The binder covered a mixed stretch of surface on bacterial peptide deformylase, the enzyme that removes the formyl group from newly made proteins. It included a pocket walled by loops and a helix, neighbouring strands with exposed hydrophobic side chains, and a scattering of acidic residues.

The target sequence was: MKRKVRIVGDKVLRKVAEPVSRITPDLSKLISDMFETMKESNGIGLAAPQVGVSKRVIVISVPMEDEGVHKAALINPEIAQYSVEEDILEEGCLSVPGVVAEVKRPVAIKVRAIDGIKKKKTNFEAEGLLARCIMHEIDHLDGKLFIDRAGISEKEAAEIISKKKVKSES

The starting binder, with four helices and a C-terminal tail, was: QSFIFRYLERQLKKFQKAEKEGDKEGVERLMKNFYIFVSPKRAKKLKKNLNEGNYKEVERLFKKVIRKFEDRDDAFQ

Co-folded model of the target and the binder:
Amino acid sequence: MKRKVRIVGDKVLRKVAEPVSRITPDLSKLISDMFETMKESNGIGLAAPQVGVSKRVIVISVPMEDEGVHKAALINPEIAQYSVEEDILEEGCLSVPGVVAEVKRPVAIKVRAIDGIKKKKTNFEAEGLLARCIMHEIDHLDGKLFIDRAGISEKEAAEIISKKKVKSES
Amino acid sequence: QSFIFRYLERQLKKFQKAEKEGDKEGVERLMKNFYIFVSPKRAKKLKKNLNEGNYKEVERLFKKVIRKFEDRDDAFQ
Repeated sequence: MKRKVRIVGDKVLRKVAEPVSRITPDLSKLISDMFETMKESNGIGLAAPQVGVSKRVIVISVPMEDEGVHKAALINPEIAQYSVEEDILEEGCLSVPGVVAEVKRPVAIKVRAIDGIKKKKTNFEAEGLLARCIMHEIDHLDGKLFIDRAGISEKEAAEIISKKKVKSES
Repeated sequence: QSFIFRYLERQLKKFQKAEKEGDKEGVERLMKNFYIFVSPKRAKKLKKNLNEGNYKEVERLFKKVIRKFEDRDDAFQ
């Protein structure tokens, strides 16, 4: 089932999400709904707070050239290590529609989590776009938006969103 | 319209710069990050040509992958 995506200004996006203690049927449904919500928007990542659920769950879906998809669902994800090397990349967010900005982040990370698909502990390294997506989604779990790292206030973001809405209605 | 398409275009420019400057470590890092988008068959071909120093063929294959994303509709998030 597609879920409503929450937009900047919604207080849920600023909460620190609660750890998950058990993988219940409701949590499995949330993960499935998050994948569906992300697919409907052609997104490559989504965090549970973005669908109004303040739990530490993220999903990733990076498309491949051959119709394949690199999928992950991570429960209670933690970054155990960041690379010293950083890179600047353009980011956007379904929760801040119409806003795109450059964000500096580490190029590689080591991640510990519970794999929400296989339902077991996982420990892996990510680099490049995958690492960036994971860091972006974990920020959501800590009540952070990419605009915070880009130096764009919620007021500025709201003005950009408002101008886009007026322009499309013209 | 494709975020992946725009991302990969930037990576191709970085690859071309690293190649021109003889930055072999930079080329290897860029290729590491590129393989997640690439079919297993094409990944084997890329690795072979990279190992043989056939950077023109690596660039050609890189461009083929980029074109697969051109007409897609995806977004960061």

Every structure here was predicted, and every outcome was computed from the modelled interface rather than measured. Each variant was built on the best design so far, called the reference, and compared with it.

The first variant, F69->L in the binder's fourth helix, came out far behind in the prediction. The phenylalanine had rested on the target's P63, M64 and E65, and leucine no longer reached M64. Binder I4 also came off target P63, and the binder's R72 and A75 lost hydrogen bonds. The broad ring probably helped seat its neighbours in a way the smaller side chain could not.

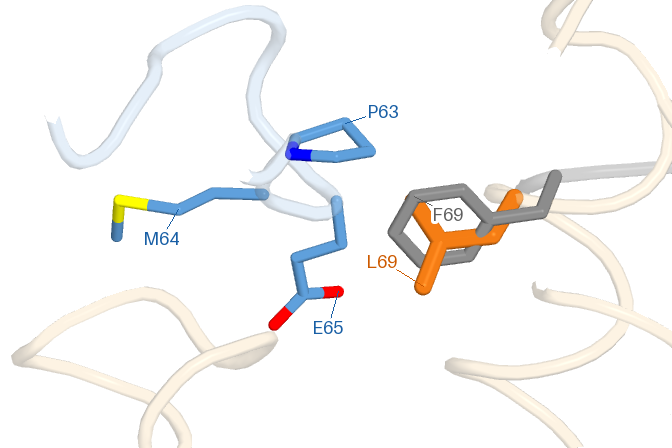
F69->L beside target P63, M64 and E65, with the old side chain gray, the new one orange and target residues blue. The close-ups each come from a single predicted structure, whose polar contacts are dashed; only those that persist from model to model count as bonds in the text.

With R29->V, S39->D and F76->E together, predicted affinity fell sharply. The model could not place this binder reliably. In the reference, R29 paired with target E85, S39 hydrogen-bonded to target E65, and F76 filled the pocket by target I44, L129 and C133. Losing a salt bridge, setting acid against acid and charging a pocket residue could each have contributed.

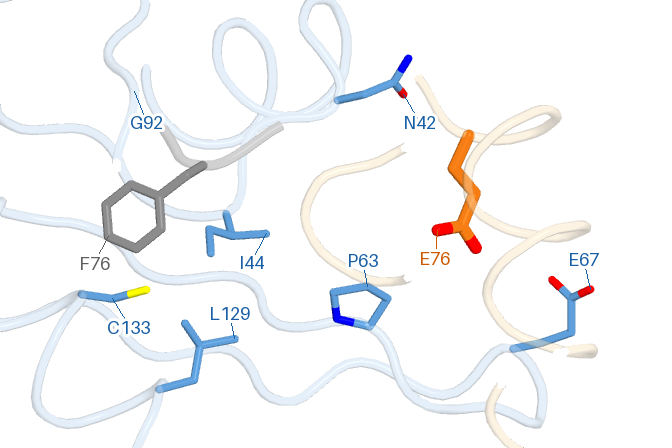
F76->E, with the variant laid onto the earlier pose, near target I44, G92, L129 and C133.

F3->H, in the first helix, was expected to hurt badly. The binder's F3 had leaned on the target's I44 and L129, and with histidine no dependable pose emerged. Histidine keeps a flat ring but adds polar nitrogens, which probably suited these greasy neighbours poorly.

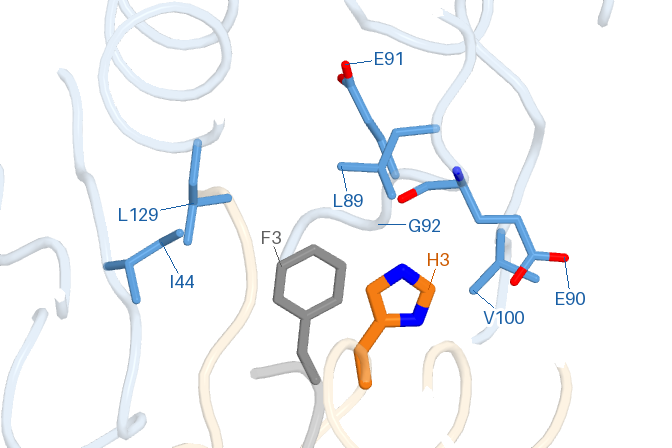
F3->H near target I44, L89, E90 and L129.

The combination of V65->N in the fourth helix with D73->H and D74->K in the tail finished far behind in the prediction. Binder V65 had lain against target E65, while the aspartates only grazed target N42. The variant's placement was too uncertain to read new contacts from, and no single replacement could be blamed.

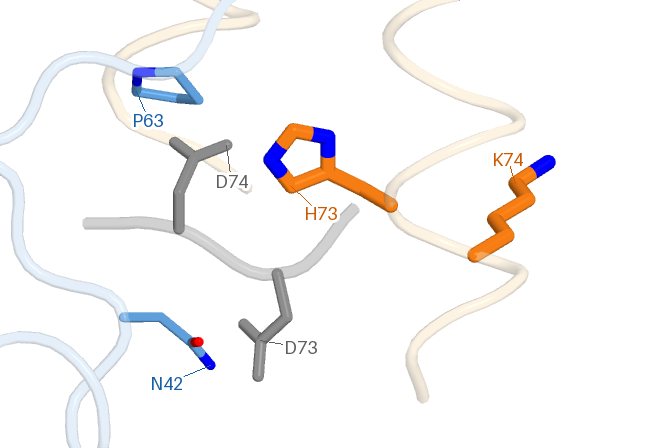
D73->H and D74->K, with the variant laid onto the earlier pose, near target N42 and P63.

V38->A, in the loop after the second helix, left predicted affinity about level. Valine and alanine alike only brushed the target's M64 and E65, so trimming the side chain removed little. In the tail, binder Q77 gained backbone hydrogen bonds to target I44 and G45 while A75 lost its bond to I44. The reference stayed.

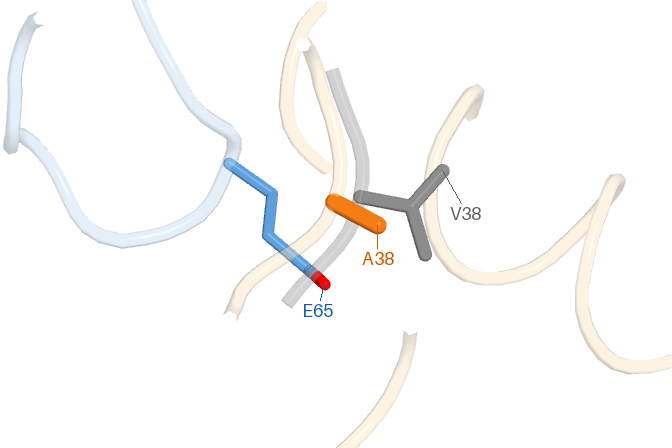
V38->A beside target E65.

F76->S, in the tail, came out behind in the prediction. The ring had sat among the target's I44, E91, G92, L129, R132, C133 and H136, whereas serine merely skimmed N42, G43 and L94. Binder A75 also lost its backbone bond to target I44. A small polar side chain apparently could not supply the bulk this pocket favored.

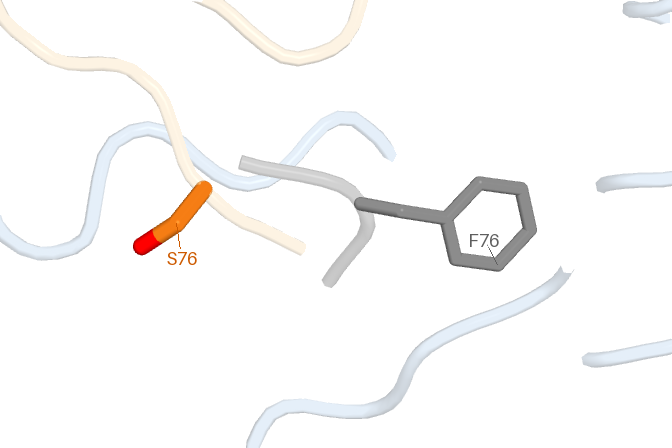
F76->S, with the old binder laid onto the new pose and no target residue near enough to draw.

When R42->P, K68->L and A75->E were combined, predicted affinity dropped steeply. The binder's R42 had formed a salt bridge with target E65, K68 had lain against the same glutamate, and A75 had bonded backbone to backbone with target N42 and I44. No trustworthy pose remained. Removing positive charge around E65 was one plausible cause, and proline may also have disturbed the third helix.

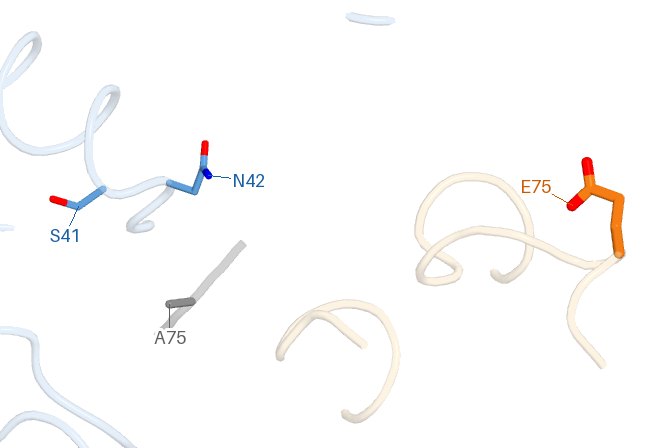
A75->E, with the variant laid onto the earlier pose, near target S41 and N42.

R10->Q in the first helix, paired with D74->R in the tail, was expected to hurt. The old residues had only marginal contact, R10 around target I88 to E90 and D74 at target N42, and the new ones made none that persisted. Binder A75 lost its backbone bonds to target N42 and I44, and F76 came away from target E91. A shifted tail may explain the loss, though either replacement could have caused it.

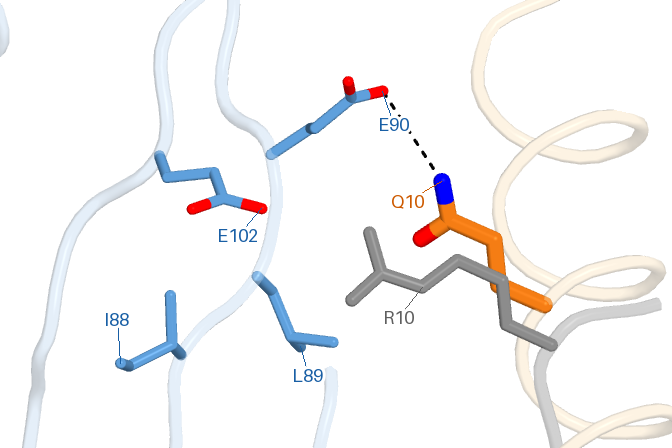
R10->Q near target I88, L89, E90 and E102.

F3->E ended far behind in the prediction. Where phenylalanine had covered the target's I44 and L129, glutamate hovered at the edge of E90, E91 and G92. It gave up hydrophobic contact and brought negative charge near acidic residues. Together with the histidine result, this suggested that position 3 disfavored polar side chains.

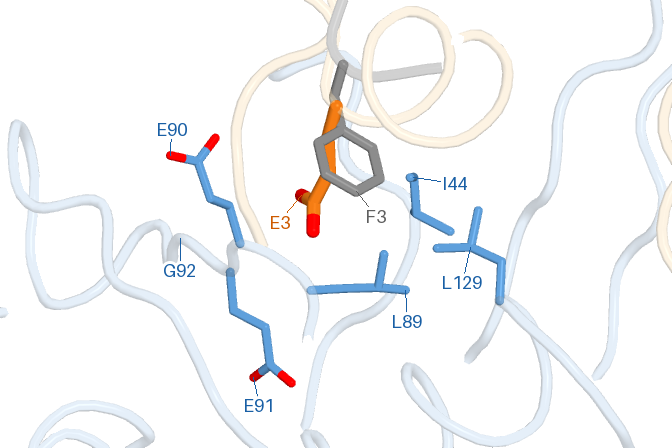
F3->E near target I44, E90, E91 and L129.

K32->Y, in the second helix, made no real difference in the prediction. The lysine's salt bridge to target E127 gave way to a tyrosine lying against that residue, and binder S39 lost some of its hold on target E65. The new packing may have offset the lost charge pair. The replacement was not kept.

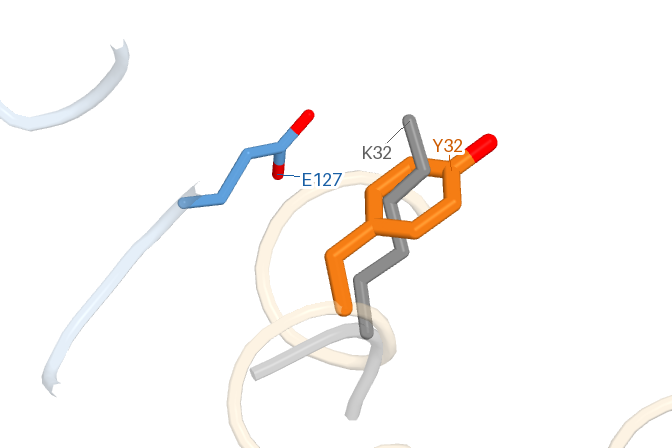
K32->Y beside target E127.

With F69->N, predicted affinity fell a long way. The small polar asparagine kept no lasting contact with the target's P63, M64 or E65. The binder's S39, V65 and K68 also stopped pressing on target E65, although V38 moved against it. As with leucine, removing the ring seemed to unsettle the surrounding interface.

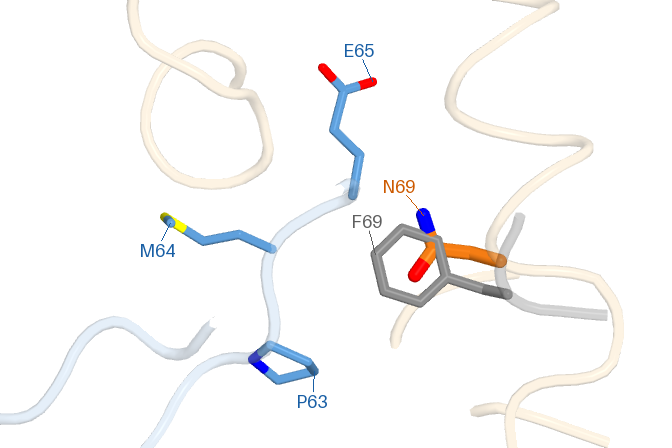
F69->N near target P63, M64 and E65.

K32->R came out ahead in the prediction and became the reference. Both side chains formed a salt bridge with target E127, so the contacts alone did not explain the gain. Arginine's longer reach and broad, flat charged group may have met the carboxylate at a better angle.

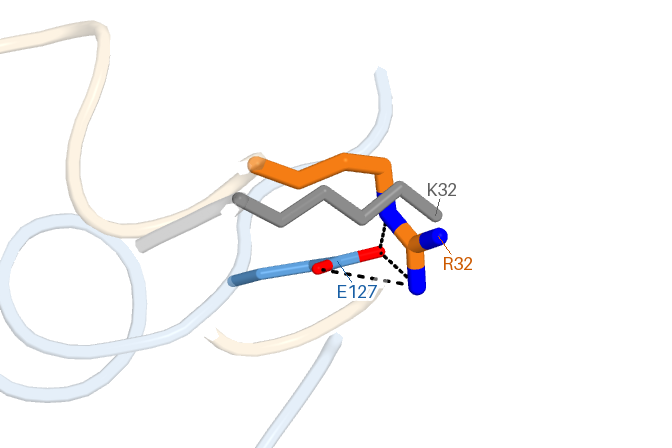
K32->R beside target E127.

R29->Y in the second helix, with D73->N in the tail, was expected to be roughly neutral. In the new reference, R29 only brushed target E85 and E127. Tyrosine settled against target V107 and E127 and hydrogen-bonded to the backbone of V107. Meanwhile, binder N73 kept the aspartate's backbone bond to target N42 but lost the other hydrogen bonding there. Gains and losses may have cancelled, and neither replacement was retained.

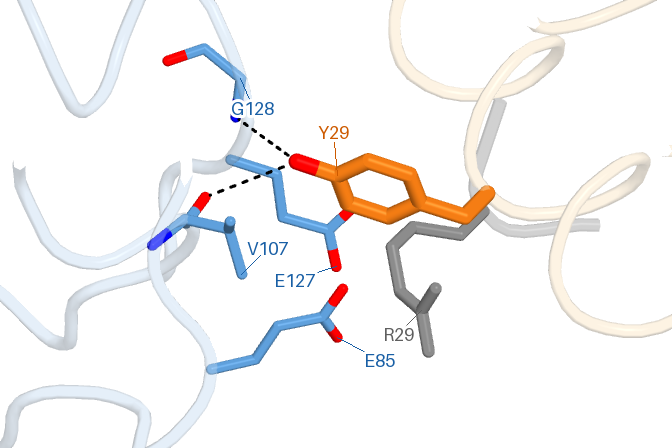
R29->Y near target E85, V107, E127 and G128.

The variant carrying I36->T and F69->V trailed far behind in the prediction. Binder I36, in the second helix, had a backbone hydrogen bond to target H70 that threonine did not keep. Valine at 69 left target P63 and M64 and scarcely reached E65, and binder F37 slid off target V62 and L129. The result fitted the earlier losses at position 69, though I36->T may have added to it.

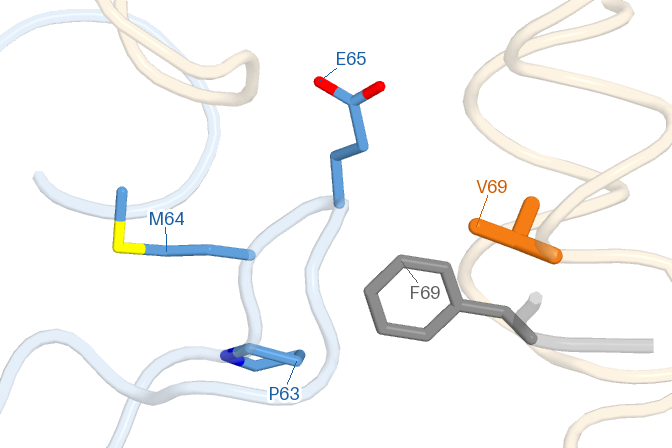
F69->V near target P63, M64 and E65.

With K14->R, D74->I and Q77->L, predicted affinity rose, and all three passed into the reference. In the first helix, R14 preserved the lysine's salt bridge to target D87. In the tail, I74 lay on target I44 and P63, where aspartate had only grazed N42. Q77 had sat by target G45, L46 and L94, but leucine turned toward E91, R132, C133 and H136 and made a backbone bond with G92.

Binder F76 gave up target C133 and H136, so leucine had effectively taken over part of the ring's old site. Extra hydrophobic burial by the tail was a likely source of the gain, but no replacement was tested alone.

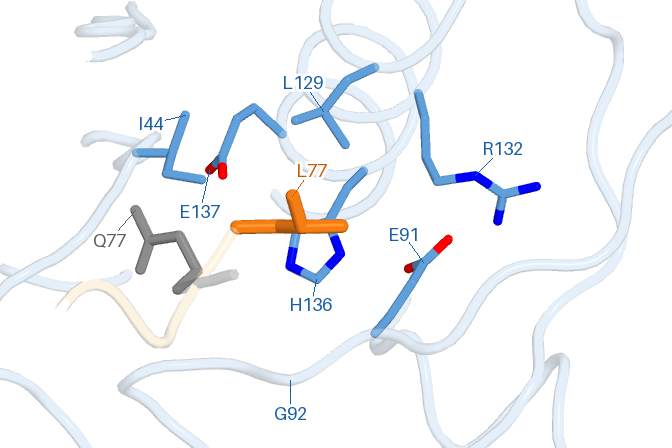
Q77->L among target E91, G92, R132 and H136.

Q11->E in the first helix, together with F76->Y, came out about even in the prediction. Glutamine had no stable target contact, and glutamate put a like charge near target D87. Tyrosine kept the phenylalanine's packing on target C93 and L94 and its backbone bond to I44, adding contact with G92 and a backbone bond to N42. Either aromatic ring seemed acceptable, although repulsion at position 11 could have masked a benefit. The reference was unchanged.

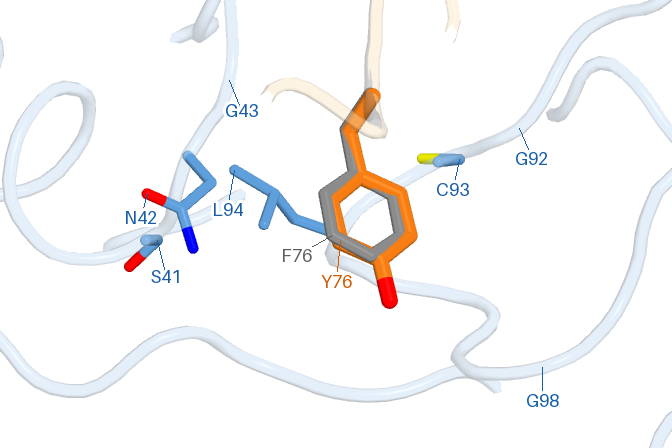
F76->Y near target N42, G92, C93 and L94.

F3->L with S39->T was expected to help, and both were kept. Leucine left the phenylalanine's site on target I44 and L129 and rested against E90, presumably along its nonpolar stem. Unlike histidine and glutamate, it kept position 3 hydrophobic. Threonine retained the serine's backbone bond and packing with target E65, lost the other hydrogen bond to it, and added packing on D66. The share of each replacement was unresolved.

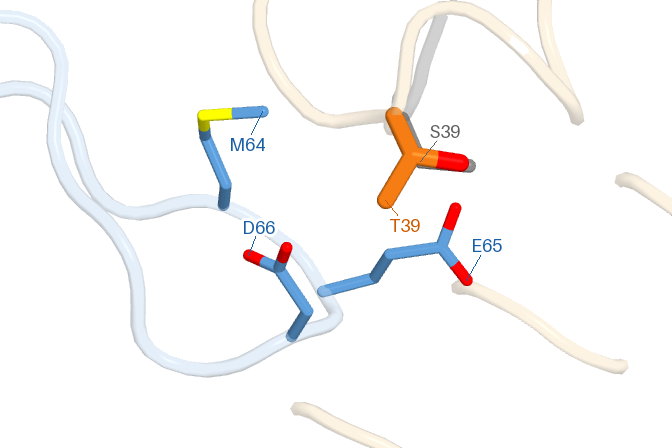
S39->T beside target M64, E65 and D66.

That variant was the best overall, far ahead of the start in the prediction and with a confidently modelled interface. It carried F3->L, K14->R, K32->R, S39->T, D74->I and Q77->L.

Its sequence was: QSLIFRYLERQLKRFQKAEKEGDKEGVERLMRNFYIFVTPKRAKKLKKNLNEGNYKEVERLFKKVIRKFEDRDIAFL

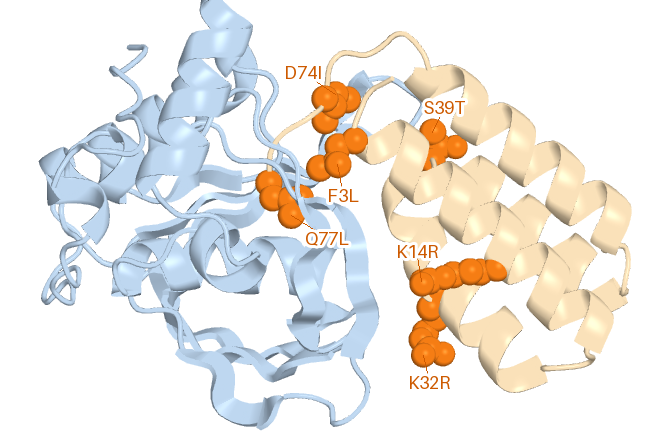
The final complex, with the target pale blue, the binder pale orange and the side chains that differ from the start as orange spheres.

Against this target, the predictions favored phenylalanine at binder position 69, spread over the target's P63 to E65, with every smaller substitute faring much worse. They also favored a tail held by backbone hydrogen bonds to target N42, I44 and G92, with an aromatic ring at 76 and, as part of a combined change, hydrophobic side chains at 74 and 77. Position 3 did best when nonpolar, while the binder's Y7, I36 and F37 covered the hydrophobic surface around target L89, V62 and L129.

Around that core, the favored design met acids with bases: binder R32 at target E127, R14 at D87, R6 at E90 and R42 at E65, with T39 also holding E65. Only the arginine at 32 was shown to improve the prediction on its own. The predictions argued against shrinking the ring at 69, putting a small polar residue at 76 or making position 3 polar or acidic, and, less directly, against stripping positive charge from around the target's E65.